# Shaping a minibinder against ribosomal protein bL25

A lone tyrosine sits among the strands of this binding site, sharing the surface with hydrophobic side chains, two aspartates and several arginines. The target is an L25 domain-containing protein (large ribosomal subunit protein bL25) from Actinomycetota, and the sequence used may be one domain of it.

Target sequence: MEERTLAAAKGRSTGSRESRRLVRAGRVPAIVYGGGEESVLLTVDSQEFERFMRTTPPGERVVSLRFDDGTAMTVTTHQVDRHPFRDYVRHVDFLRTSVS

The starting binder has 89 residues and faces the target with an acidic opening loop and its first two helices.

Starting binder: DEDEDEDFAVLALRIIARRIIRARSDGGASEEEIQDYARALKEILREIIQDPDLDKRERRIIKSIARELLPVLPDNPEIAEALREILSQ

Computed backbone of the complex, before any changes:
Amino acid sequence: MEERTLAAAKGRSTGSRESRRLVRAGRVPAIVYGGGEESVLLTVDSQEFERFMRTTPPGERVVSLRFDDGTAMTVTTHQVDRHPFRDYVRHVDFLRTSVS
Amino acid sequence: DEDEDEDFAVLALRIIARRIIRARSDGGASEEEIQDYARALKEILREIIQDPDLDKRERRIIKSIARELLPVLPDNPEIAEALREILSQ
């Protein structure tokens, strides 16, 4: 069984200039919620996320988010918000799954 | 160009606020979903309150969103208090 993984970084934005820098560096802001637990704010790599979306069958996009501290979370891609005029993902909602 | 300069926390606030407002108006969301959105909103509001780098335009956007959210929030006194704190600034 092959586990799909996606590197993620916990963190927060610190102003519009930093956000623009992160977008140019290919980071996408995301949030994890669900499972009755506290939410986690994070970023993922845009190219890595797009590849995951392109290679994962529609309808079930389960992925293991792996963080710098060695922890991981199993989630599904719940909603994806794309820029209305550019070809990039602006924000991702991940939903915690209890199946791992 | 400048429309793409939003702070990540402000962007997240706009998106989650939209989800809450739609969930309340459409009536199709479960209570679990509403509570998930509320937990996400709480974390986003914490980051916004602590963010020293928000500019005047971003603060105006945050206040506008807070005004829209306050009447439609689930019963969550922590979130209501955070929104009122933002509006009092």

Every structure and verdict here comes from evaluating predicted interfaces, with nothing measured in a laboratory. Each candidate makes one or more replacements in the best binder so far, called the incumbent, and is compared with it.

## The two helices and the target's strands

What happens when the binder's first helix changes Leu11 to Thr and Ile15 to Ala?

The candidate ranks better and becomes the incumbent. Leu11 only grazes target Pro29, Arg90 and His91, whereas Thr11 rests against all three. Ala15 keeps isoleucine's contact with target His91 and gives up the one with Asp81. Smaller side chains may let the helix settle closer, though neither replacement can be credited alone.

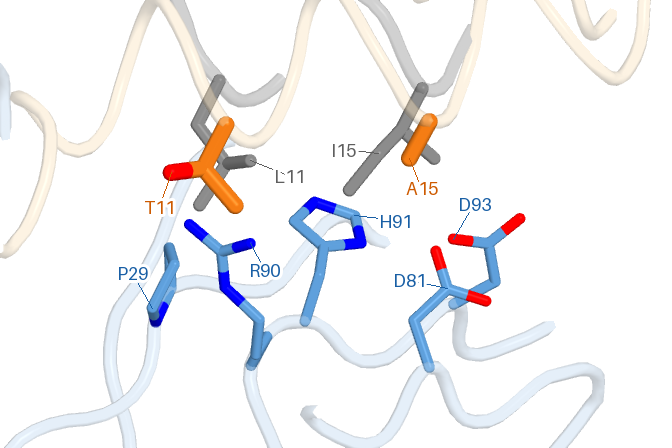
Leu11 to Thr and Ile15 to Ala, with old side chains gray, new ones orange, and target Pro29, Asp81, Arg90 and His91 blue. Dashes in these pictures mark polar contacts in a single prediction; only those that persist from model to model count as bonds in the text.

How does the binder fare with Arg39 to Tyr in the second helix and Leu54 to Trp in the following loop?

It scores about level with the incumbent, which stays. Tyr39 lies against target Gly36 just as arginine does. Trp54 reaches target Arg17, where leucine only skims Ser16, but the added aromatic surface brings no net gain.

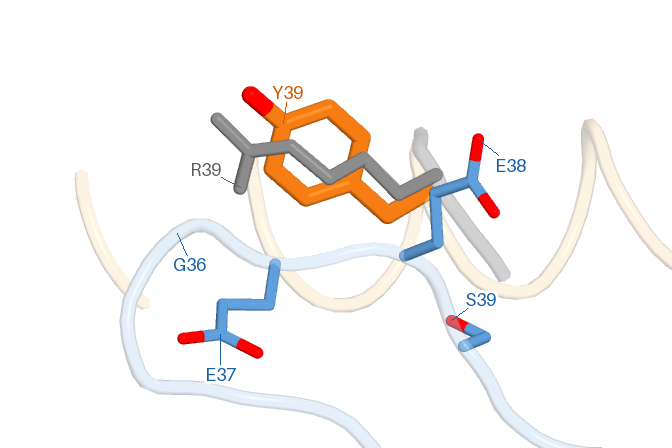
Arg39 to Tyr beside target Gly36, Glu37, Glu38 and Ser39.

What comes of Tyr37 to Pro with Glu47 to Ile, both in the second helix?

The pair is computed to be unfavorable and is dropped. Proline still touches target Tyr33, and isoleucine keeps glutamate's contacts with target Arg12 and Leu41, so the partners alone explain little. Proline may strain the helix while removing an aromatic ring, and isoleucine offers no negative charge to the nearby arginine.

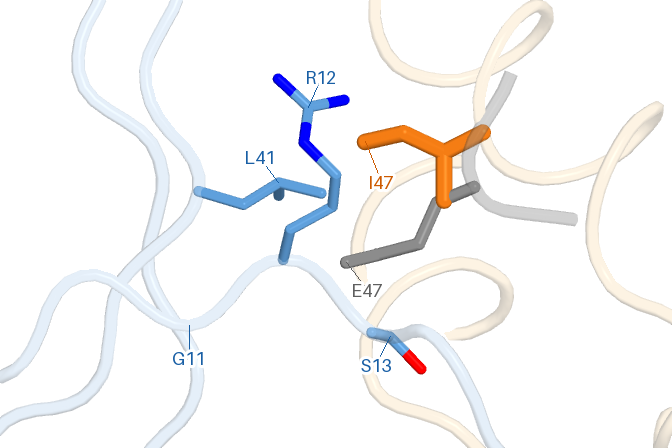
Glu47 to Ile near target Arg12, Ser13 and Leu41.

What follows from Arg19 to Glu alone, in the first helix?

This candidate scores far below the incumbent. Binder Arg19 forms salt bridges with target Asp81 and Asp93 and a hydrogen bond with Gln79. With glutamate there, the binder cannot be placed reliably on the target. The likely reason is that reversing the charge turns attraction to both aspartates into repulsion.

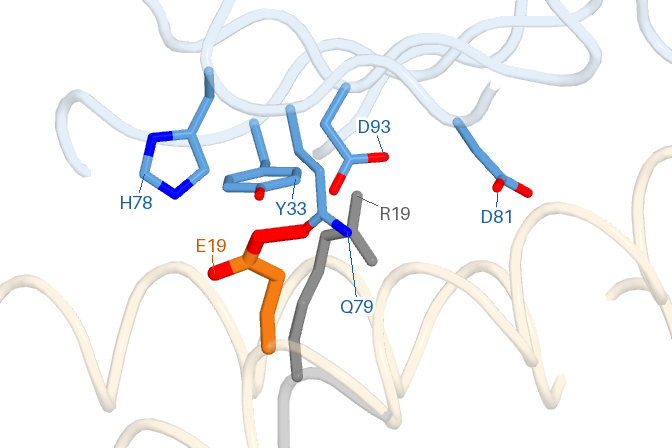
Arg19 to Glu with target Tyr33, Gln79, Asp81 and Asp93.

Does shortening a side chain in the second helix, Glu43 to Asp, change the ranking?

The replacement is computed to be favorable and is carried forward. Glu43 leans on target Ser39 and Leu41. Asp43 lets go of the leucine but forms hydrogen bonds to both the side chain and backbone of that serine. Either acid sits close to target Glu38, so the benefit probably comes from better hydrogen-bond geometry, with the like charge still present.

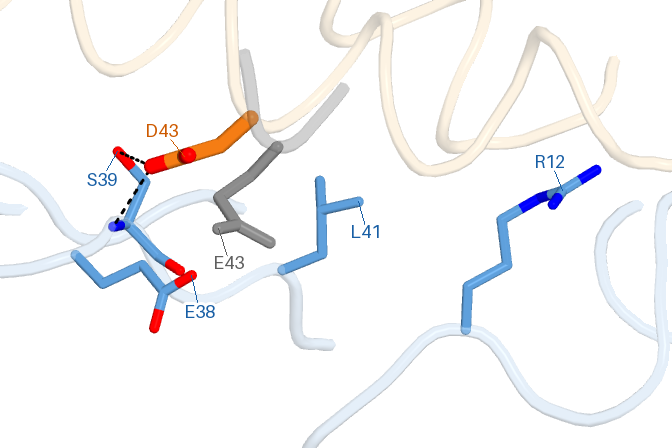
Glu43 to Asp beside target Glu38, Ser39 and Leu41.

What is the effect of Ala15 to Asp, Asp43 to Arg and Glu58 to Tyr, one in each of the first three helices?

The candidate ranks far worse, with no dependable placement. In the incumbent, Ala15 touches target His91, Asp43 bonds to target Ser39, and Glu58 engages target Ser16 and Arg20. All these contacts are put at risk, and Asp15 may also bring negative charge near target Asp81. The individual costs cannot be separated.

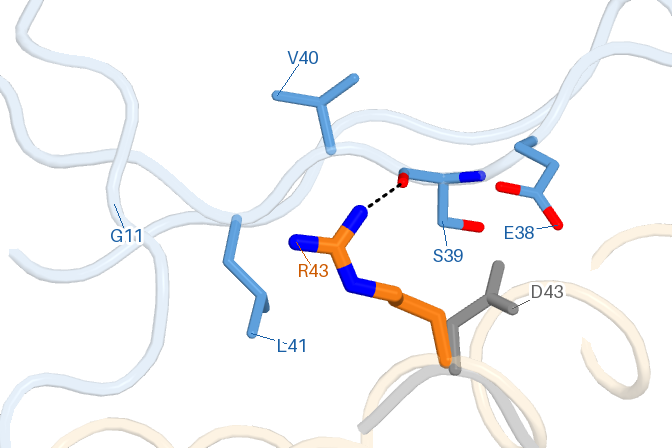
Asp43 to Arg near target Glu38, Ser39, Val40 and Leu41.

## The inward face of the first helix

How do Ala9 to Ser and Ala12 to Gly compare with the two alanines?

They score far below them. Binder Ala9 sits against target Arg12, which serine hardly reaches. Ala12 brushes target Leu41 and His91, and glycine keeps only the faint histidine contact. Binder Asp7 also loses its salt bridge to target Arg12. Since both new residues favor helices less than alanine does, a less stable helix may explain the size of the drop.

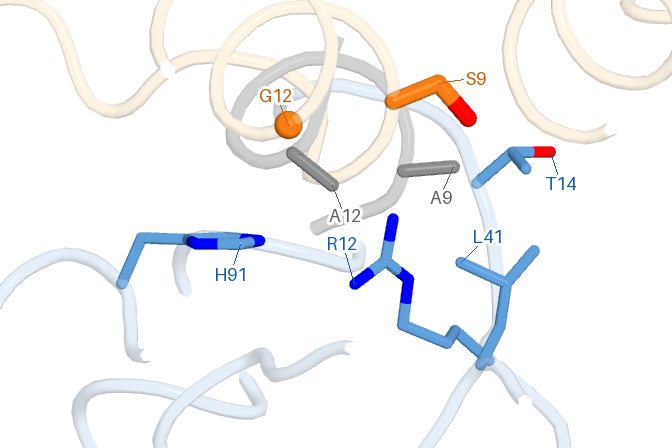
Ala9 to Ser and Ala12 to Gly with target Arg12, Thr14, Leu41 and His91.

Further along this helix, what do Arg18 to Val and Arg19 to His do?

Together they are computed to be strongly unfavorable. Binder Arg18 forms a salt bridge with target Asp81, while valine finds no lasting partner. His19 still touches target Gln79 and hydrogen-bonds to Asp93, but arginine's salt bridges to both aspartates are gone. This suggests that a shorter, mostly neutral donor is a poor substitute for positive charge here.

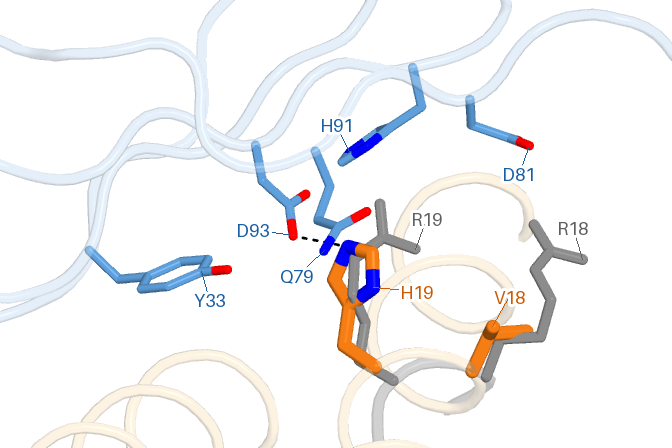
Arg18 to Val and Arg19 to His near target Gln79, Asp81 and Asp93.

Where does a candidate land with Ala12 to Gln and, in the second helix, Asp36 to Val?

It ranks worse than the incumbent. Gln12 reaches further than alanine, meeting target Pro29 and His91 and bonding to the backbone of Ala30. Val36 keeps aspartate's contact with target Tyr33. Meanwhile binder Asp7 loses its salt bridge to target Arg12, so the larger glutamine may gain its contacts at its neighbors' expense, although valine could also be responsible.

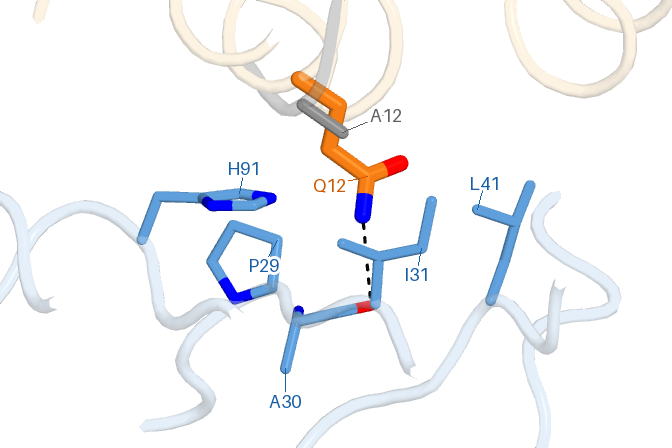
Ala12 to Gln among target Pro29, Ala30, Ile31 and His91.

## The loops and adjoining helix ends

What results from the loop replacements Asp3 to Asn, Asp5 to Leu and Asp51 to Asn?

The candidate scores above the incumbent and takes its place. The three aspartates give up salt bridges to target Arg90, Arg24 and Arg12, respectively. Asn3 has no steady partner, Leu5 lies along target Arg20 and Arg24, and Asn51 hydrogen-bonds to target Ser16. Leucine may suit the hydrocarbon stems of those arginines, and exposed salt bridges may be worth little, but no single replacement is isolated.

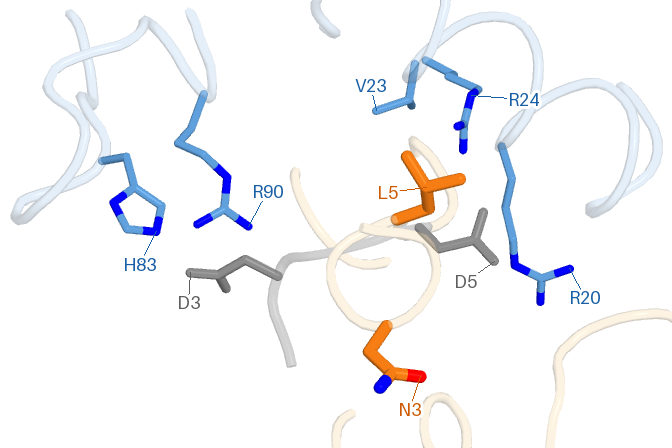
Asp5 to Leu and Asp3 to Asn with target Arg20, Arg24 and Arg90.

What about Ile44 to Asp and Glu47 to Asp in the second helix, together with Asn51 to Met just beyond it?

This set ranks far worse and yields no trustworthy arrangement of the complex. In the incumbent, Ile44 meets target Ile31, Glu47 forms a salt bridge with target Arg12, and Asn51 bonds to target Ser16. Putting a charge against a hydrophobic isoleucine is a plausible cause, though the shorter acid and the lost amide may contribute.

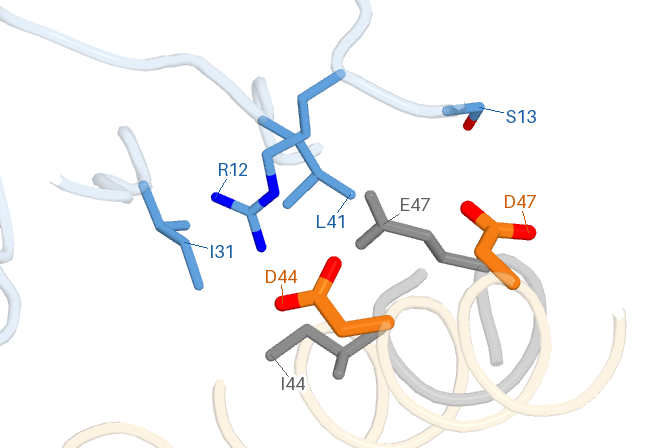
Ile44 to Asp and Glu47 to Asp, laid onto the earlier design's pose, near target Arg12, Ile31 and Leu41.

How does the design respond to Phe8 to Leu, at the start of the first helix, with Ser64 to Arg in the third?

It ranks better, and both replacements are kept. Phe8 spreads across target Arg12, Ser19, Leu22, Val23, Arg27, Pro29 and Thr43, while Leu8 settles on Gly11, Pro29 and Thr43. Binder Ile16 and Ala40 also come into contact with target Tyr33. Leucine may allow better seating of the helices. Position 64 has no steady target contact before or after, but an indirect effect remains possible.

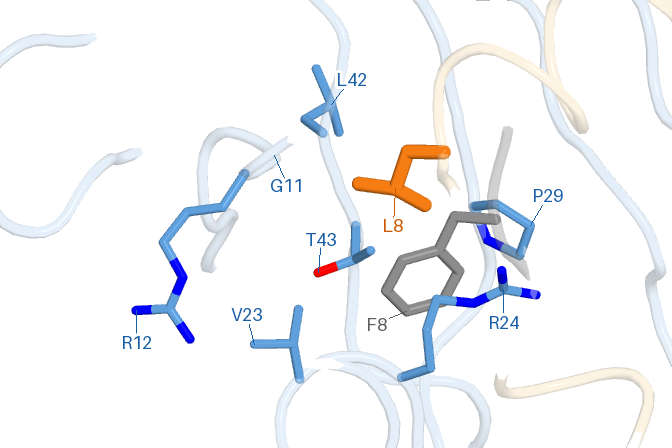
Phe8 to Leu among target Gly11, Arg12, Val23, Pro29 and Thr43.

What does Glu2 to Asp do at the tip of the opening loop?

The candidate ranks about the same, so Glu2 stays. Neither acid holds a lasting contact with the target. New contacts appear elsewhere, including a salt bridge from binder Asp55 to target Arg17, without shifting the result.

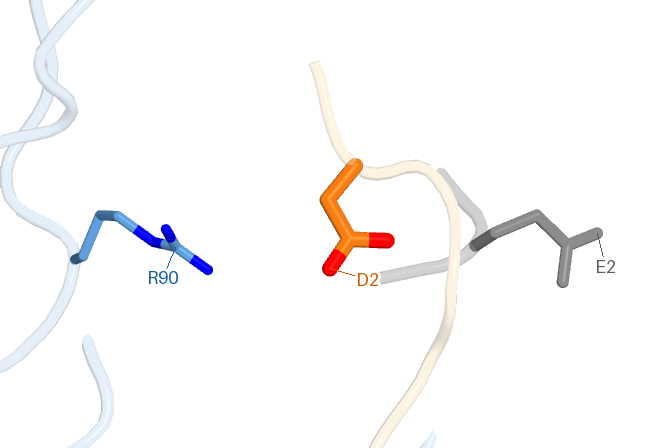
Glu2 to Asp near target Arg90, with the old binder laid onto the new pose.

## The central surface and its periphery

How does Tyr37 to Ala, in the second helix, fare alone?

It is computed to be strongly unfavorable. Binder Tyr37 presses against target Tyr33, which alanine scarcely reaches. Changes extend to the first helix, where Ala15 leaves target His91 and Arg19 loses its salt bridge to target Asp81. The ring appears to help position the whole binder, a reading that also fits the earlier proline candidate.

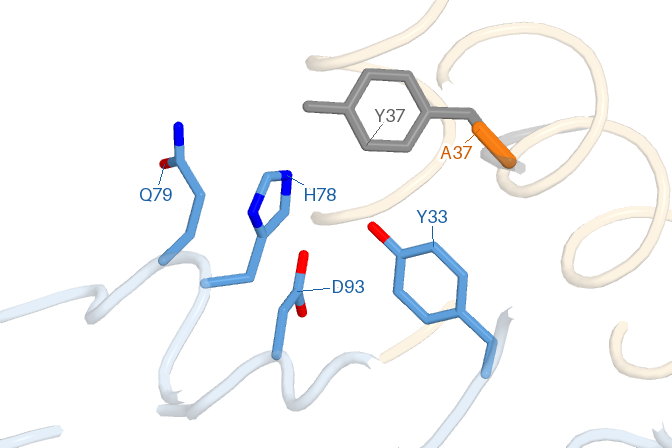
Tyr37 to Ala beside target Tyr33, His78, Gln79 and Asp93.

What happens with Leu73 to Ala, in a later loop of the binder?

The replacement is computed to be about neutral and is not adopted. Neither side chain has a steady contact with the target, which probably explains the indifference.

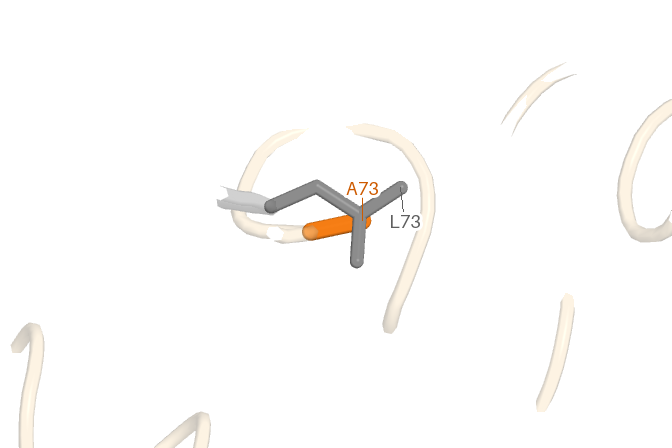
Leu73 to Ala, with no target residue close enough to be drawn.

What is the combined effect of Asp7 to Gln in the opening loop, Arg19 to Ile in the first helix and Glu47 to Met in the second?

The candidate scores far below the incumbent, and its position on the target is uncertain. Beforehand, Asp7 touches target Ser13 and Glu47 only skims target Ser13 and Leu41, while Arg19 bridges target Asp81 and Asp93. Losing that arginine is the likeliest cause, given the other candidates at position 19, though it is not isolated here.

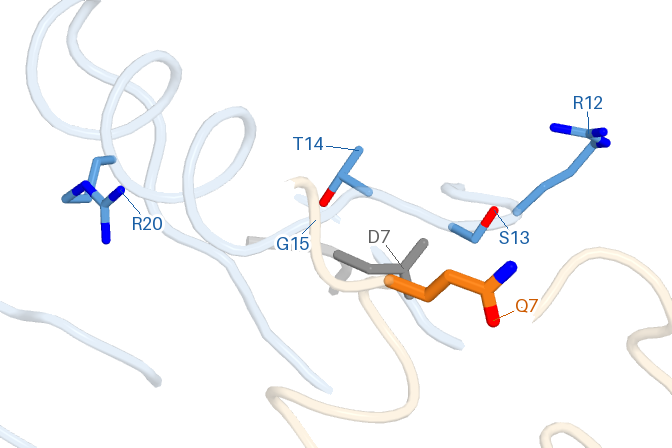
Asp7 to Gln near target Arg12, Ser13, Thr14 and Arg20.

How do Ala15 to Leu in the first helix and Asp36 to Asn in the second turn out?

The pair ranks worse and is set aside. Asn36 preserves aspartate's contact with target Tyr33. Leu15 keeps target His91 and adds Asp81, as the original isoleucine does, while binder Thr11 loses target Pro29. Bulk at position 15 may hold the helix away from the strands, though the asparagine could share the cost.

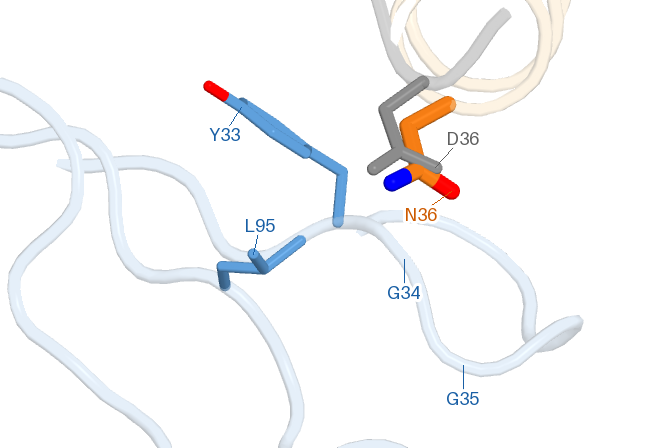
Asp36 to Asn beside target Tyr33, Gly34, Gly35 and Leu95.

What comes of Gln50 to Asn, at the end of the second helix?

It scores about even with the incumbent, and Gln50 remains. Neither amide keeps a regular partner on the target, so shortening the side chain seems to have little to act on.

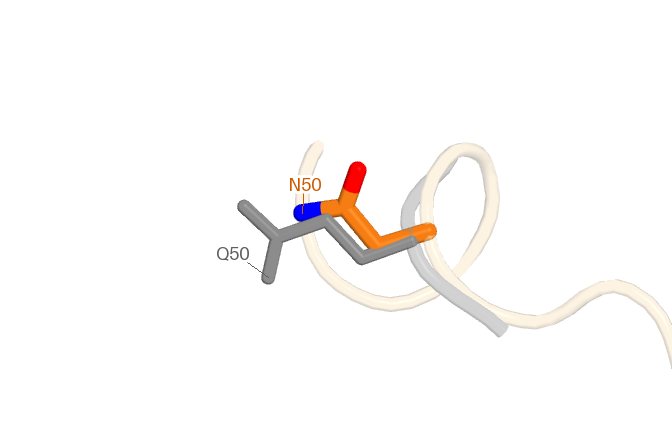
Gln50 to Asn, with no target residue near enough to be shown.

## The whole interface

The best design overall is the candidate that introduces Phe8 to Leu and Ser64 to Arg. It also carries Asp3 to Asn, Asp5 to Leu, Leu11 to Thr, Ile15 to Ala, Glu43 to Asp and Asp51 to Asn. It ranks far better than the starting binder, and its interface is predicted with confidence.

Final binder: DENELEDLAVTALRAIARRIIRARSDGGASEEEIQDYARALKDILREIIQNPDLDKRERRIIKRIARELLPVLPDNPEIAEALREILSQ

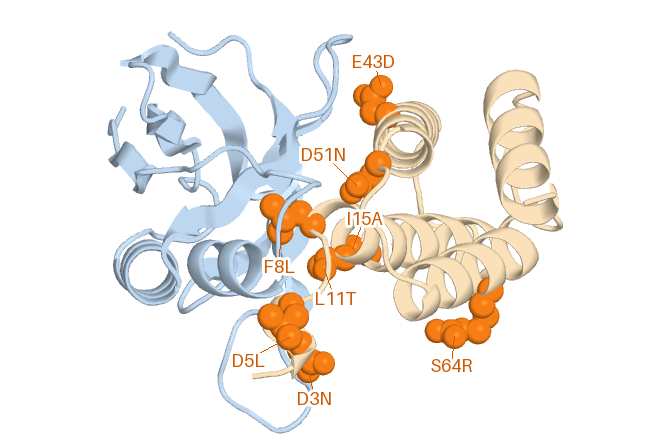
The final complex, with the target pale blue, the binder pale orange and side chains that differ from the start as orange spheres.

The predictions favor a binder that presents long, positive side chains to target Asp81 and Asp93, an aromatic ring to target Tyr33, and a short hydrogen-bond acceptor to target Ser39. Binder Arg19, Tyr37 and Asp43 fill these roles, each supported by a single-replacement candidate, and Arg18 adds a further salt bridge.

With less certainty, because the replacements come in groups, the predictions favor compact side chains along the binder's first helix: Leu8 and Thr11 against target Pro29, and alanines at positions 9, 12 and 15. They also favor keeping binder Ile44 hydrophobic opposite target Ile31, and they accept uncharged residues at loop positions 3, 5 and 51.

The modelled results argue against removing the charge of binder Arg19 or the ring of Tyr37. More tentatively, they discourage glycine or proline in the contacting helices, bulk at binder positions 12 and 15, and acids at positions 15 and 44.